The target is a bacterial protein-L-isoaspartate O-methyltransferase.

Target sequence: MRSIDPHEKLLDQIAAEARATAHLTERARFSPQVMAAMRAVSRDAFVPPEARSLAYDDRPLAIGCGQTISQPFIVALMTDLLDLQPGDRVLEVGTGSGYQTAVLAQLAADVCSIEVVPALAQRAATVLADQGCGSVALRVGDGGKGWPERAPFDAIIVTAAAPVVPPALVEQLAPGGRLVIPVGAASGDQVLRLITRGSDGAVQERDVLSVAFVPLVPGRPPEKDRDGA

Starting minibinder sequence: DDDSDREYFKEIERIFKEIIRKFKEQGNTDKKEFFKEMEKQVEEFAKKNGVDDELFESLSIYMRILFNRFVFYFLR

Here is the predicted structure of the unmutated complex.
Amino acid sequence: MRSIDPHEKLLDQIAAEARATAHLTERARFSPQVMAAMRAVSRDAFVPPEARSLAYDDRPLAIGCGQTISQPFIVALMTDLLDLQPGDRVLEVGTGSGYQTAVLAQLAADVCSIEVVPALAQRAATVLADQGCGSVALRVGDGGKGWPERAPFDAIIVTAAAPVVPPALVEQLAPGGRLVIPVGAASGDQVLRLITRGSDGAVQERDVLSVAFVPLVPGRPPEKDRDGA
Amino acid sequence: DDDSDREYFKEIERIFKEIIRKFKEQGNTDKKEFFKEMEKQVEEFAKKNGVDDELFESLSIYMRILFNRFVFYFLR
């Protein structure tokens, strides 16, 4: 536990950031299980070689194909908001690097992940297998449709900004389930939204804090890659 | 008084976004200058609102979270 170990320093920083943002997140301390998952996953394995010296900085990094590996604080927060149990079935929309996927796999045995970019999905599958997470169910496809064949999900996490919450994802939540999703326009304000489905089927929403995720262009044919951003 | 404190955090978000807007208009991508402006604005906000030391530290940490998150997209 040396203060100069960048991984351990990052974990201490995340704990301090949780306390500092509790007025927005209502989470003064992320669960010990989430923090243990963040400790167990080697983030440097999920970044390109040229970015490895920055892997434990608390910021997003480019991973190619217009995508990023998310800021570690945001990964920890979004994971904590799901309130995962080991028996939960979890859907991740936006596999990306596979880092968030690996964190989820430390907390739940049944992780399903969808990535729209085939090259990213293939790279993530390789890294996840190398990291002992090869049992994750990985699919190339439109994550906004969810994964009906595996529904319902106890938890759904979306790692790209949508202009509106996709109805399919809400429909695929189990009773008591949670959905964590960035909502907002590509060039506008985005907010991290927590959606919970009660035992009675009622849906509740809470906006947590301001975020900036890689966006999808809403309601139009997919645009070509805009040079990695 | 959690509602008042929550509003301070939201105001910090607004201040941060205004700094981004100004730097973009000026074509200014200097991260060091951006960070100094952020620190100045948080200090001024805290003094204006009579924020105690603990809340000031929390607002400062939140501003750094925002900086670390948005610098990737703004100052590339």
């Amino acid at each position: 536990m040396r203060s100069i170990d960048p991984h351990e320093k990052l974990l201490d920083q995340i704990a301090a950031e949780a306390r500092a943002t509790a007025h927005l997140t209502e989470r003064a301390r992320f669960s010990p299980q989430v923090m243990a998952a963040m400790r167990a996953v080697s983030r440097d394995a999920f970044v390109p070689p040229e970015a490895r010296s920055l892997a434990y900085d608390d910021r997003p990094l480019a991973i190619g194909c217009g995508q990023t590996i998310s800021q570690p604080f945001i990964v920890a927060l979004m994971t904590d908001l799901l309130d995962l149990q080991p028996g939960d079935r979890v859907l991740e929309v936006g596999t990306g690097s596979g880092y968030q996927t690996a964190v989820l796999a430390q907390l739940a045995a049944d992780v399903c992940s969808i990535e729209v970019v085939p090259a990213l999905a293939q790279r993530a599958a390789t890294v996840l297998a190398d990291q002992g997470c090869g049992s994750v169910a990985l699919r190339v496809g439109d994550g906004g449709k969810g994964w009906p064949e595996r529904a319902p999900f106890d938890a759904i996490i979306v790692t790209a900004a949508a202009p509106v919450v996709p109805p399919a994802l809400v429909e695929q939540l189990a009773p008591g389930g949670r959905l964590v999703i960035p909502v907002g326009a590509a060039s506008g304000d985005q907010v991290l939204r927590l959606i919970t489905r009660g035992s009675d089927g009622a849906v509740q929403e809470r906006d947590v804090l301001s975020v900036a995720f890689v966006p999808l262009v809403p309601g139009r044919p997919p645009e070509k890659d805009r040079d990695g951003a | 008084d959690d509602d008042s404190d929550r509003e301070y955090f939201k105001e910090i978000e607004r201040i941060f976004k205004e700094i981004i807007r100004k730097f973009k208009e000026q074509g200014n991508t200097d991260k060091k200058e951006f960070f100094k402006e952020m620190e100045k604005q948080v200090e001024e906000f805290a003094k204006k609102n009579g924020v105690d030391d603990e809340l000031f530290e929390s607002l400062s940490i939140y501003m750094r979270i925002l900086f670390n998150r948005f610098v990737f997209y703004f100052l590339r």

All structures and binding effects described here are computed rather than measured, so they may be mistaken.

The first design puts phenylalanine in place of the binder's Tyr73, on helix 3, and ranks about level with the start. Tyrosine rests against the target's Ala212; phenylalanine keeps that contact and also reaches Thr68. Elsewhere, the binder's Lys31 no longer sits near the similarly charged Arg59 of the target. The ring seems able to manage here without its hydroxyl, but with no clear gain, the starting sequence remains the working design.

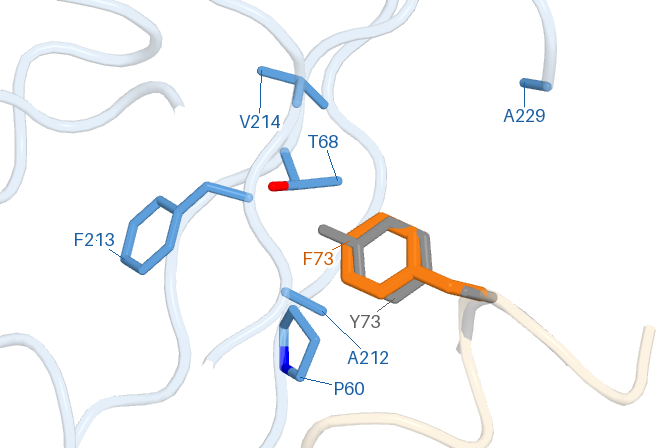
Phenylalanine (orange) in place of Tyr73 (gray), with target residues in blue, including Thr68, Ala212 and Val214. Here and below, any dashes link polar atoms that lie close in one sampled model; some don't hold up in repeat predictions, and the text doesn't count them.

With glutamine in place of the binder's Phe72, the next design ranks worse. The original ring, also on helix 3, lies against the target's Pro60, Leu61, Ala62 and Thr68, while the glutamine version cannot be placed reliably on the target. That largely nonpolar patch probably suits an aromatic ring better than a flexible, polar amide. Phe72 stays.

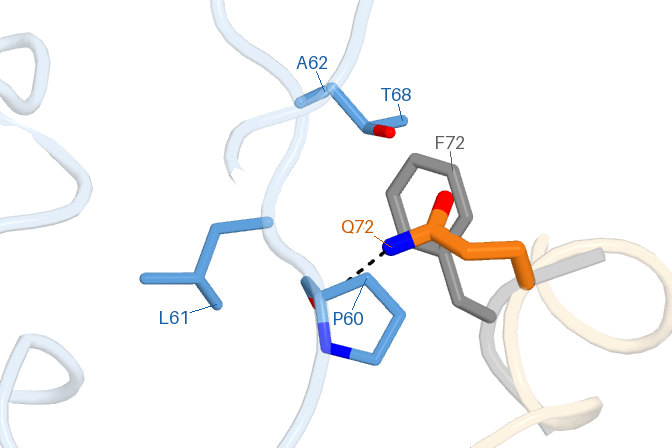
Glutamine in place of Phe72, beside the target's Pro60, Leu61, Ala62 and Thr68.

Asparagine in place of Tyr62, on the binder's helix 3, is predicted to weaken binding greatly. Tyrosine leans on Thr21 and Leu24 in a helical part of the target. With asparagine, the modelled complex is too uncertain to read new contacts from. Something about tyrosine, perhaps its full length and shape, appears to be missing from this short amide, and the change is dropped.

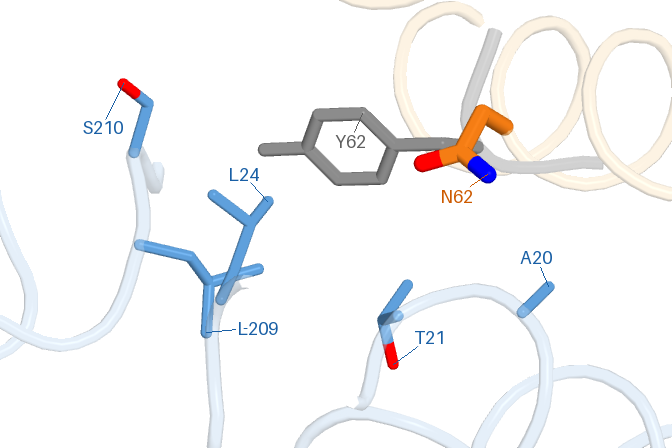
Asparagine in place of Tyr62, near the target's Thr21, Leu24 and Leu209.

A design with asparagine in place of the binder's Tyr73 comes out behind in the prediction. The contact with the target's Ala212 disappears, and asparagine only grazes the target's Pro60. Since phenylalanine is tolerated here, the likely cost is the loss of a ring large enough to reach the target surface. The working design keeps its tyrosine.

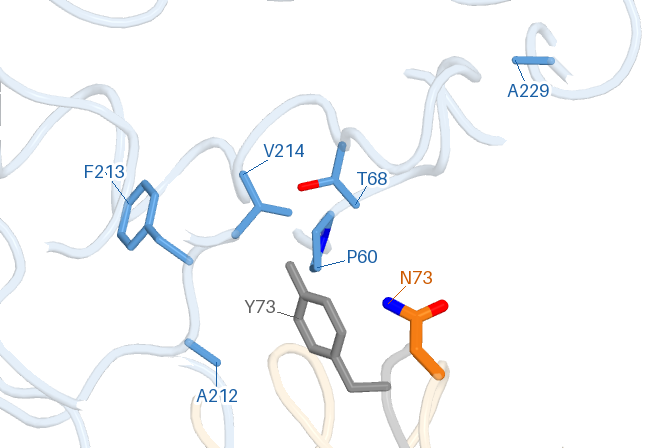
Asparagine in place of Tyr73, with the target's Pro60, Thr68 and Ala212.

On the binder's helix 1, tyrosine in place of Phe9 is expected to hurt binding. Phenylalanine nestles against the target's Ala20, His23 and Leu24, whereas the tyrosine design yields no dependable arrangement of the two proteins. The only chemical difference is a hydroxyl, which may be crowded or may lose contact with water without finding a hydrogen-bond partner. Phe9 is retained.

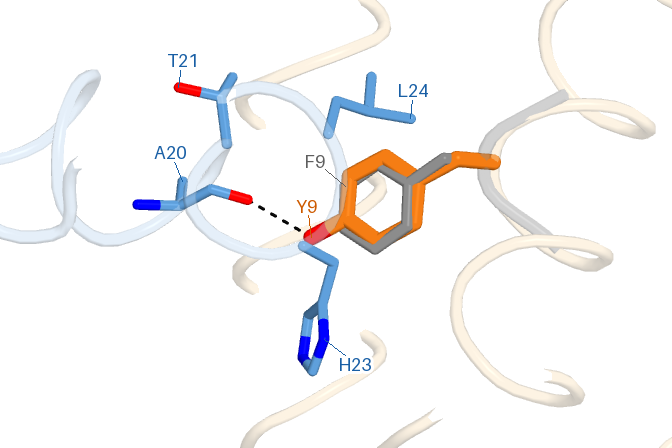
Tyrosine in place of Phe9, next to the target's Ala20, Thr21, His23 and Leu24.

Threonine in place of the binder's Tyr62 ranks far worse than the working design. The prediction gives no trustworthy picture of what replaces tyrosine's contacts with the target's Thr21 and Leu24. Threonine is probably too short to fill the same space, and its branching close to the backbone is generally unfavorable in a helix. The change is set aside.

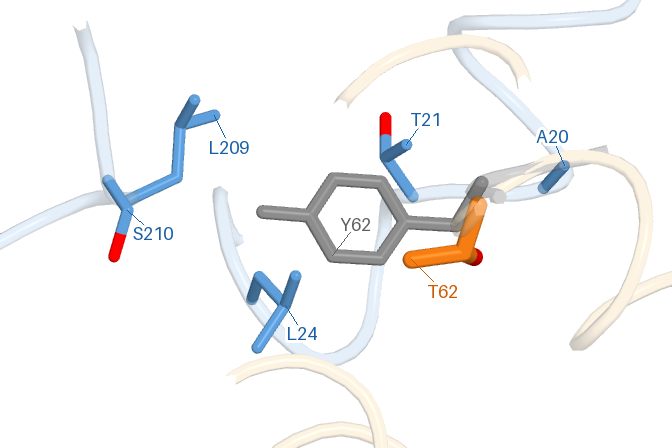
Threonine in place of Tyr62, shown with the target's Ala20, Thr21, Leu24 and Leu209.

Phenylalanine in place of the binder's Tyr62 is predicted to diminish binding sharply. Although it keeps the ring that meets the target's Thr21 and Leu24, the binder's placement is again uncertain. A ring alone therefore seems insufficient. The hydroxyl appears to matter, yet it shows no hydrogen bond to the target, so the contacts leave its role unexplained. Tyr62 remains.

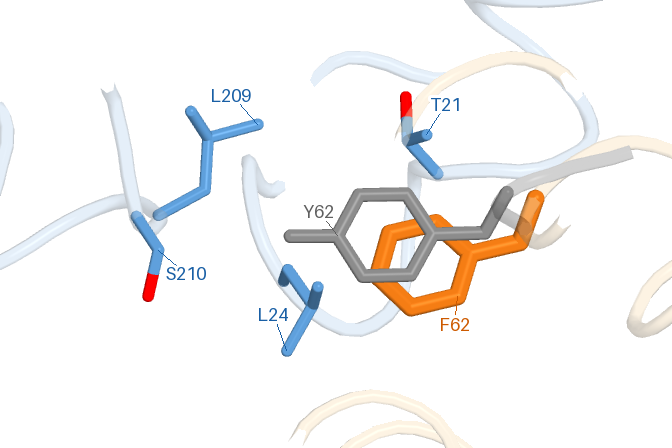
Phenylalanine in place of Tyr62, alongside the target's Thr21, Leu24, Leu209 and Ser210.

Putting glycine in place of the binder's Tyr73 gives a design that ranks worse. With no side chain, the position loses the target's Ala212 and makes no lasting contact of its own. Glycine can also loosen a helix, but the simplest reading of this result together with phenylalanine and asparagine is that position 73 benefits from a bulky ring. The working design is still the starting sequence.

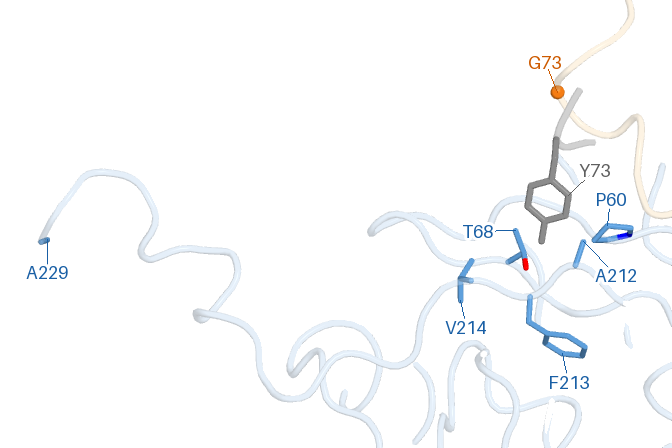
Glycine in place of Tyr73, with the target's Thr68, Ala212 and Val214 among the residues drawn.

Glutamate in place of Asn68, on the binder's helix 3, is predicted to strengthen binding greatly. Asparagine only brushes the target's Gln13, Asp58, Arg59, Pro60 and Gln71, while the longer glutamate settles against Arg59. A negative side chain plausibly suits this positive neighbor, although no salt bridge is seen. The binder's Lys31 also ceases to lie near that arginine, but the same happens with phenylalanine at position 73 without a gain, so relief of that repulsion is unlikely to be the whole story. Glu68 becomes part of the working design.

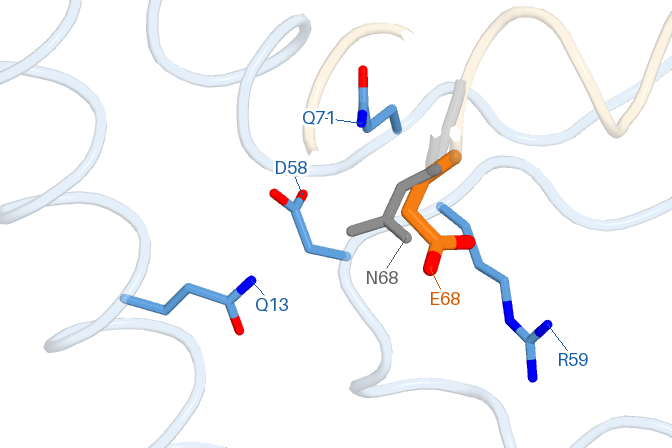
Glutamate in place of Asn68, among the target's Gln13, Asp58, Arg59 and Gln71.

Against this new working design, glutamate in place of the binder's Leu66 comes out far behind in the prediction. Both side chains, on helix 3, make only glancing contact with the target's Ser210, so the interface contacts do not explain the drop. One possibility is that leucine supports the binder's own hydrophobic packing, where a charge would be costly. Leu66 is kept.

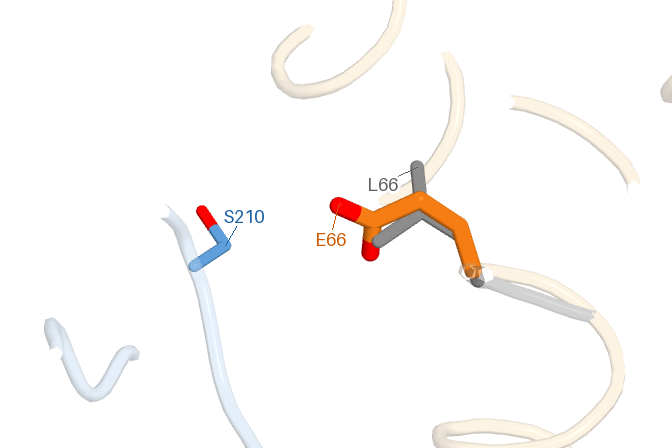
Glutamate in place of Leu66, near the target's Ser210.

Isoleucine in place of Lys24, on the binder's helix 1, leaves the ranking essentially unchanged. Lysine just skims the target's Ser187, and isoleucine has no consistent partner on the target. The position seems too peripheral for this exchange of a charge for a nonpolar group to matter, and the change is not carried forward.

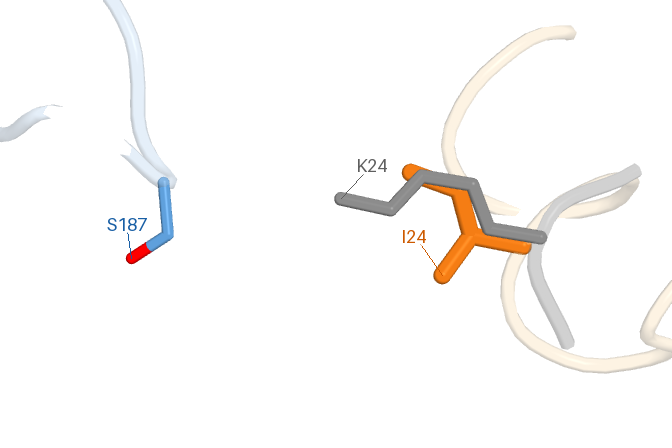
Isoleucine in place of Lys24, with the target's Ser187.

With alanine in place of Ile61 on the binder's helix 3, binding is predicted to weaken markedly. Isoleucine fits against the target's Glu17 and Ala20, whereas alanine hardly reaches Ala20. The losses spread: the binder's Phe9 and Ser58 both lose contact with that same target alanine, and the backbone hydrogen bond from the binder's Ile65 to the target's Gln71 goes too. Isoleucine's bulk probably helps seat its neighbors, and it stays in the working design.

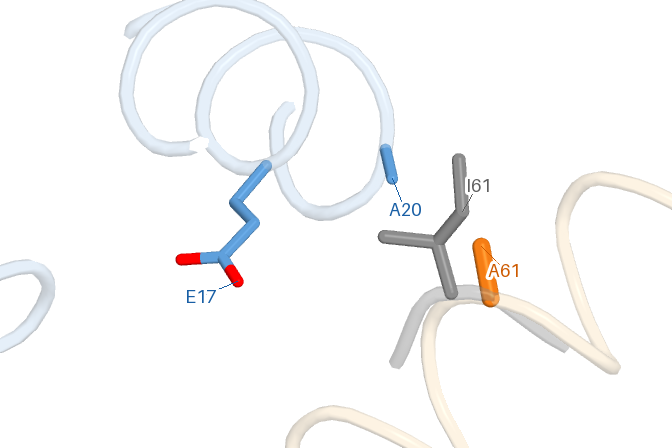
Alanine in place of Ile61, facing the target's Glu17 and Ala20.

Phenylalanine in place of the binder's Tyr62, now tried with Glu68 present, ranks far worse. This time the contacts can be read, and phenylalanine meets the target's Thr21 and Leu24 just as tyrosine does. What disappears is the backbone hydrogen bond from the binder's Ile65 to the target's Gln71. The hydroxyl may influence how helix 3 sits, though the local contacts do not show how. Tyrosine is retained.

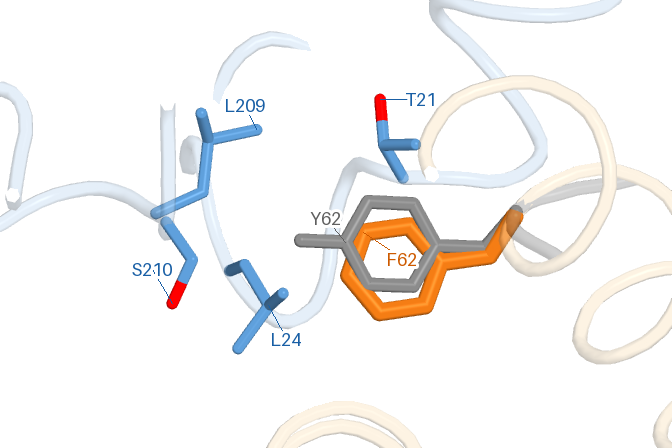
Phenylalanine in place of Tyr62, with the target's Thr21, Leu24, Leu209 and Ser210 around it.

Glutamine in place of Arg69, on the binder's helix 3, is expected to help binding. In the working design, arginine lies against the target's Ile74, Val211, Ala212 and Phe213 and forms hydrogen bonds to Gln71 and the backbone of Ala212. Glutamine keeps only the packing with Ile74 and Val211 and the bond to the Ala212 backbone, while the binder's Tyr62 gains contact with the target's Leu209. A smaller, neutral side chain may supply that hydrogen bond without the cost of holding a charge among nonpolar residues. Gln69 joins Glu68 in the working design.

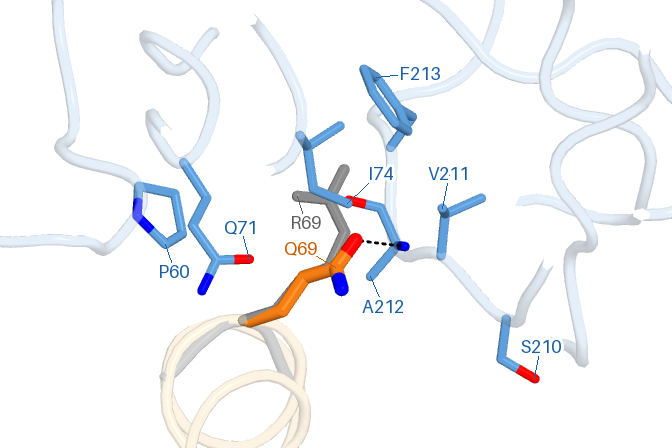
Glutamine in place of Arg69, amid the target's Gln71, Ile74, Val211, Ala212 and Phe213.

A design carrying phenylalanine in place of Lys17, on the binder's helix 1, comes out roughly even in the prediction. Lysine lies against the target's Asp189, forming a salt bridge with it and a hydrogen bond with Ser210. Phenylalanine gives these up and rests on Ser210. The new packing may offset the loss, or the polar links may be worth little in competition with water. Lys17 stays.

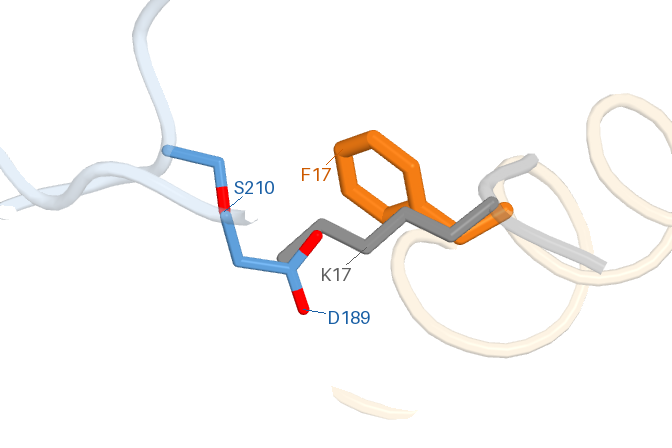
Phenylalanine in place of Lys17, beside the target's Asp189 and Ser210.

Lysine in place of Arg21, also on the binder's helix 1, ranks about the same as the working design. Neither side chain holds a steady contact with the target, and both are positive, so the interface presumably feels little difference. The change is not adopted.

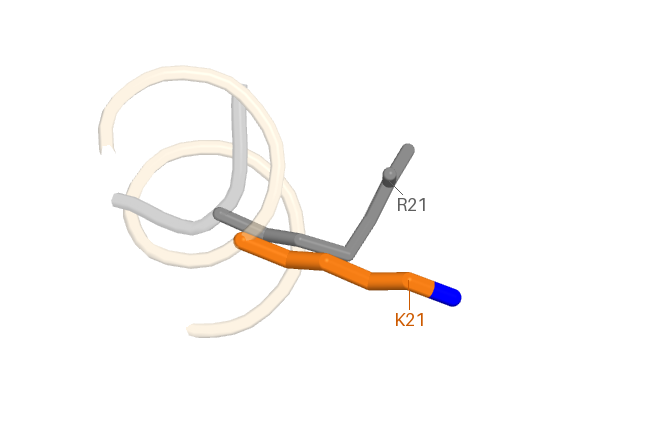
Lysine in place of Arg21, with no target residue near enough to be drawn.

The best design overall has glutamate in place of Asn68 and glutamine in place of Arg69. It ranks far better than the start, and its interface is predicted with confidence.

Final sequence: DDDSDREYFKEIERIFKEIIRKFKEQGNTDKKEFFKEMEKQVEEFAKKNGVDDELFESLSIYMRILFEQFVFYFLR

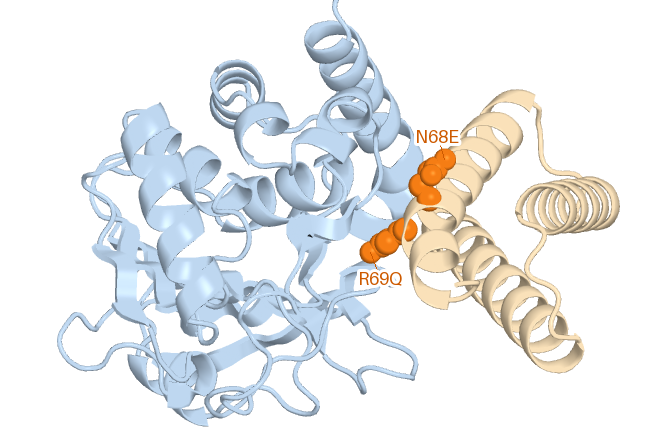
The whole final complex, with the target in pale blue, the binder in pale orange, and the binder's Glu68 and Gln69 side chains as orange spheres.

For this target, the predictions favor a binder whose helix 3 carries most of the interface, supported by helix 1. The target's helical surface from Glu17 to Leu24 is best served by large, closely fitting binder side chains: phenylalanine at 9, isoleucine at 61 and specifically tyrosine at 62. Farther along the binder, the predictions prefer glutamate at 68, beside the target's Arg59, and neutral glutamine at 69, hydrogen bonded to the backbone of the target's Ala212. Aromatic rings are favored at binder positions 72 and 73, with phenylalanine and tyrosine about equal at 73. The binder's Glu13, Ile65 and Phe70 also make modelled contacts, though no alternatives are tested there, while positions 17, 21 and 24 tolerate the changes tried.

The predictions argue against shrinking binder residues 61 or 62, replacing the rings at 72 or 73 with smaller or nonaromatic polar residues, and trading Leu66 for a negative charge. They also warn against treating phenylalanine and tyrosine as interchangeable on the face that meets the target's Leu24: the favored binder has a hydroxyl at position 62 and none at position 9.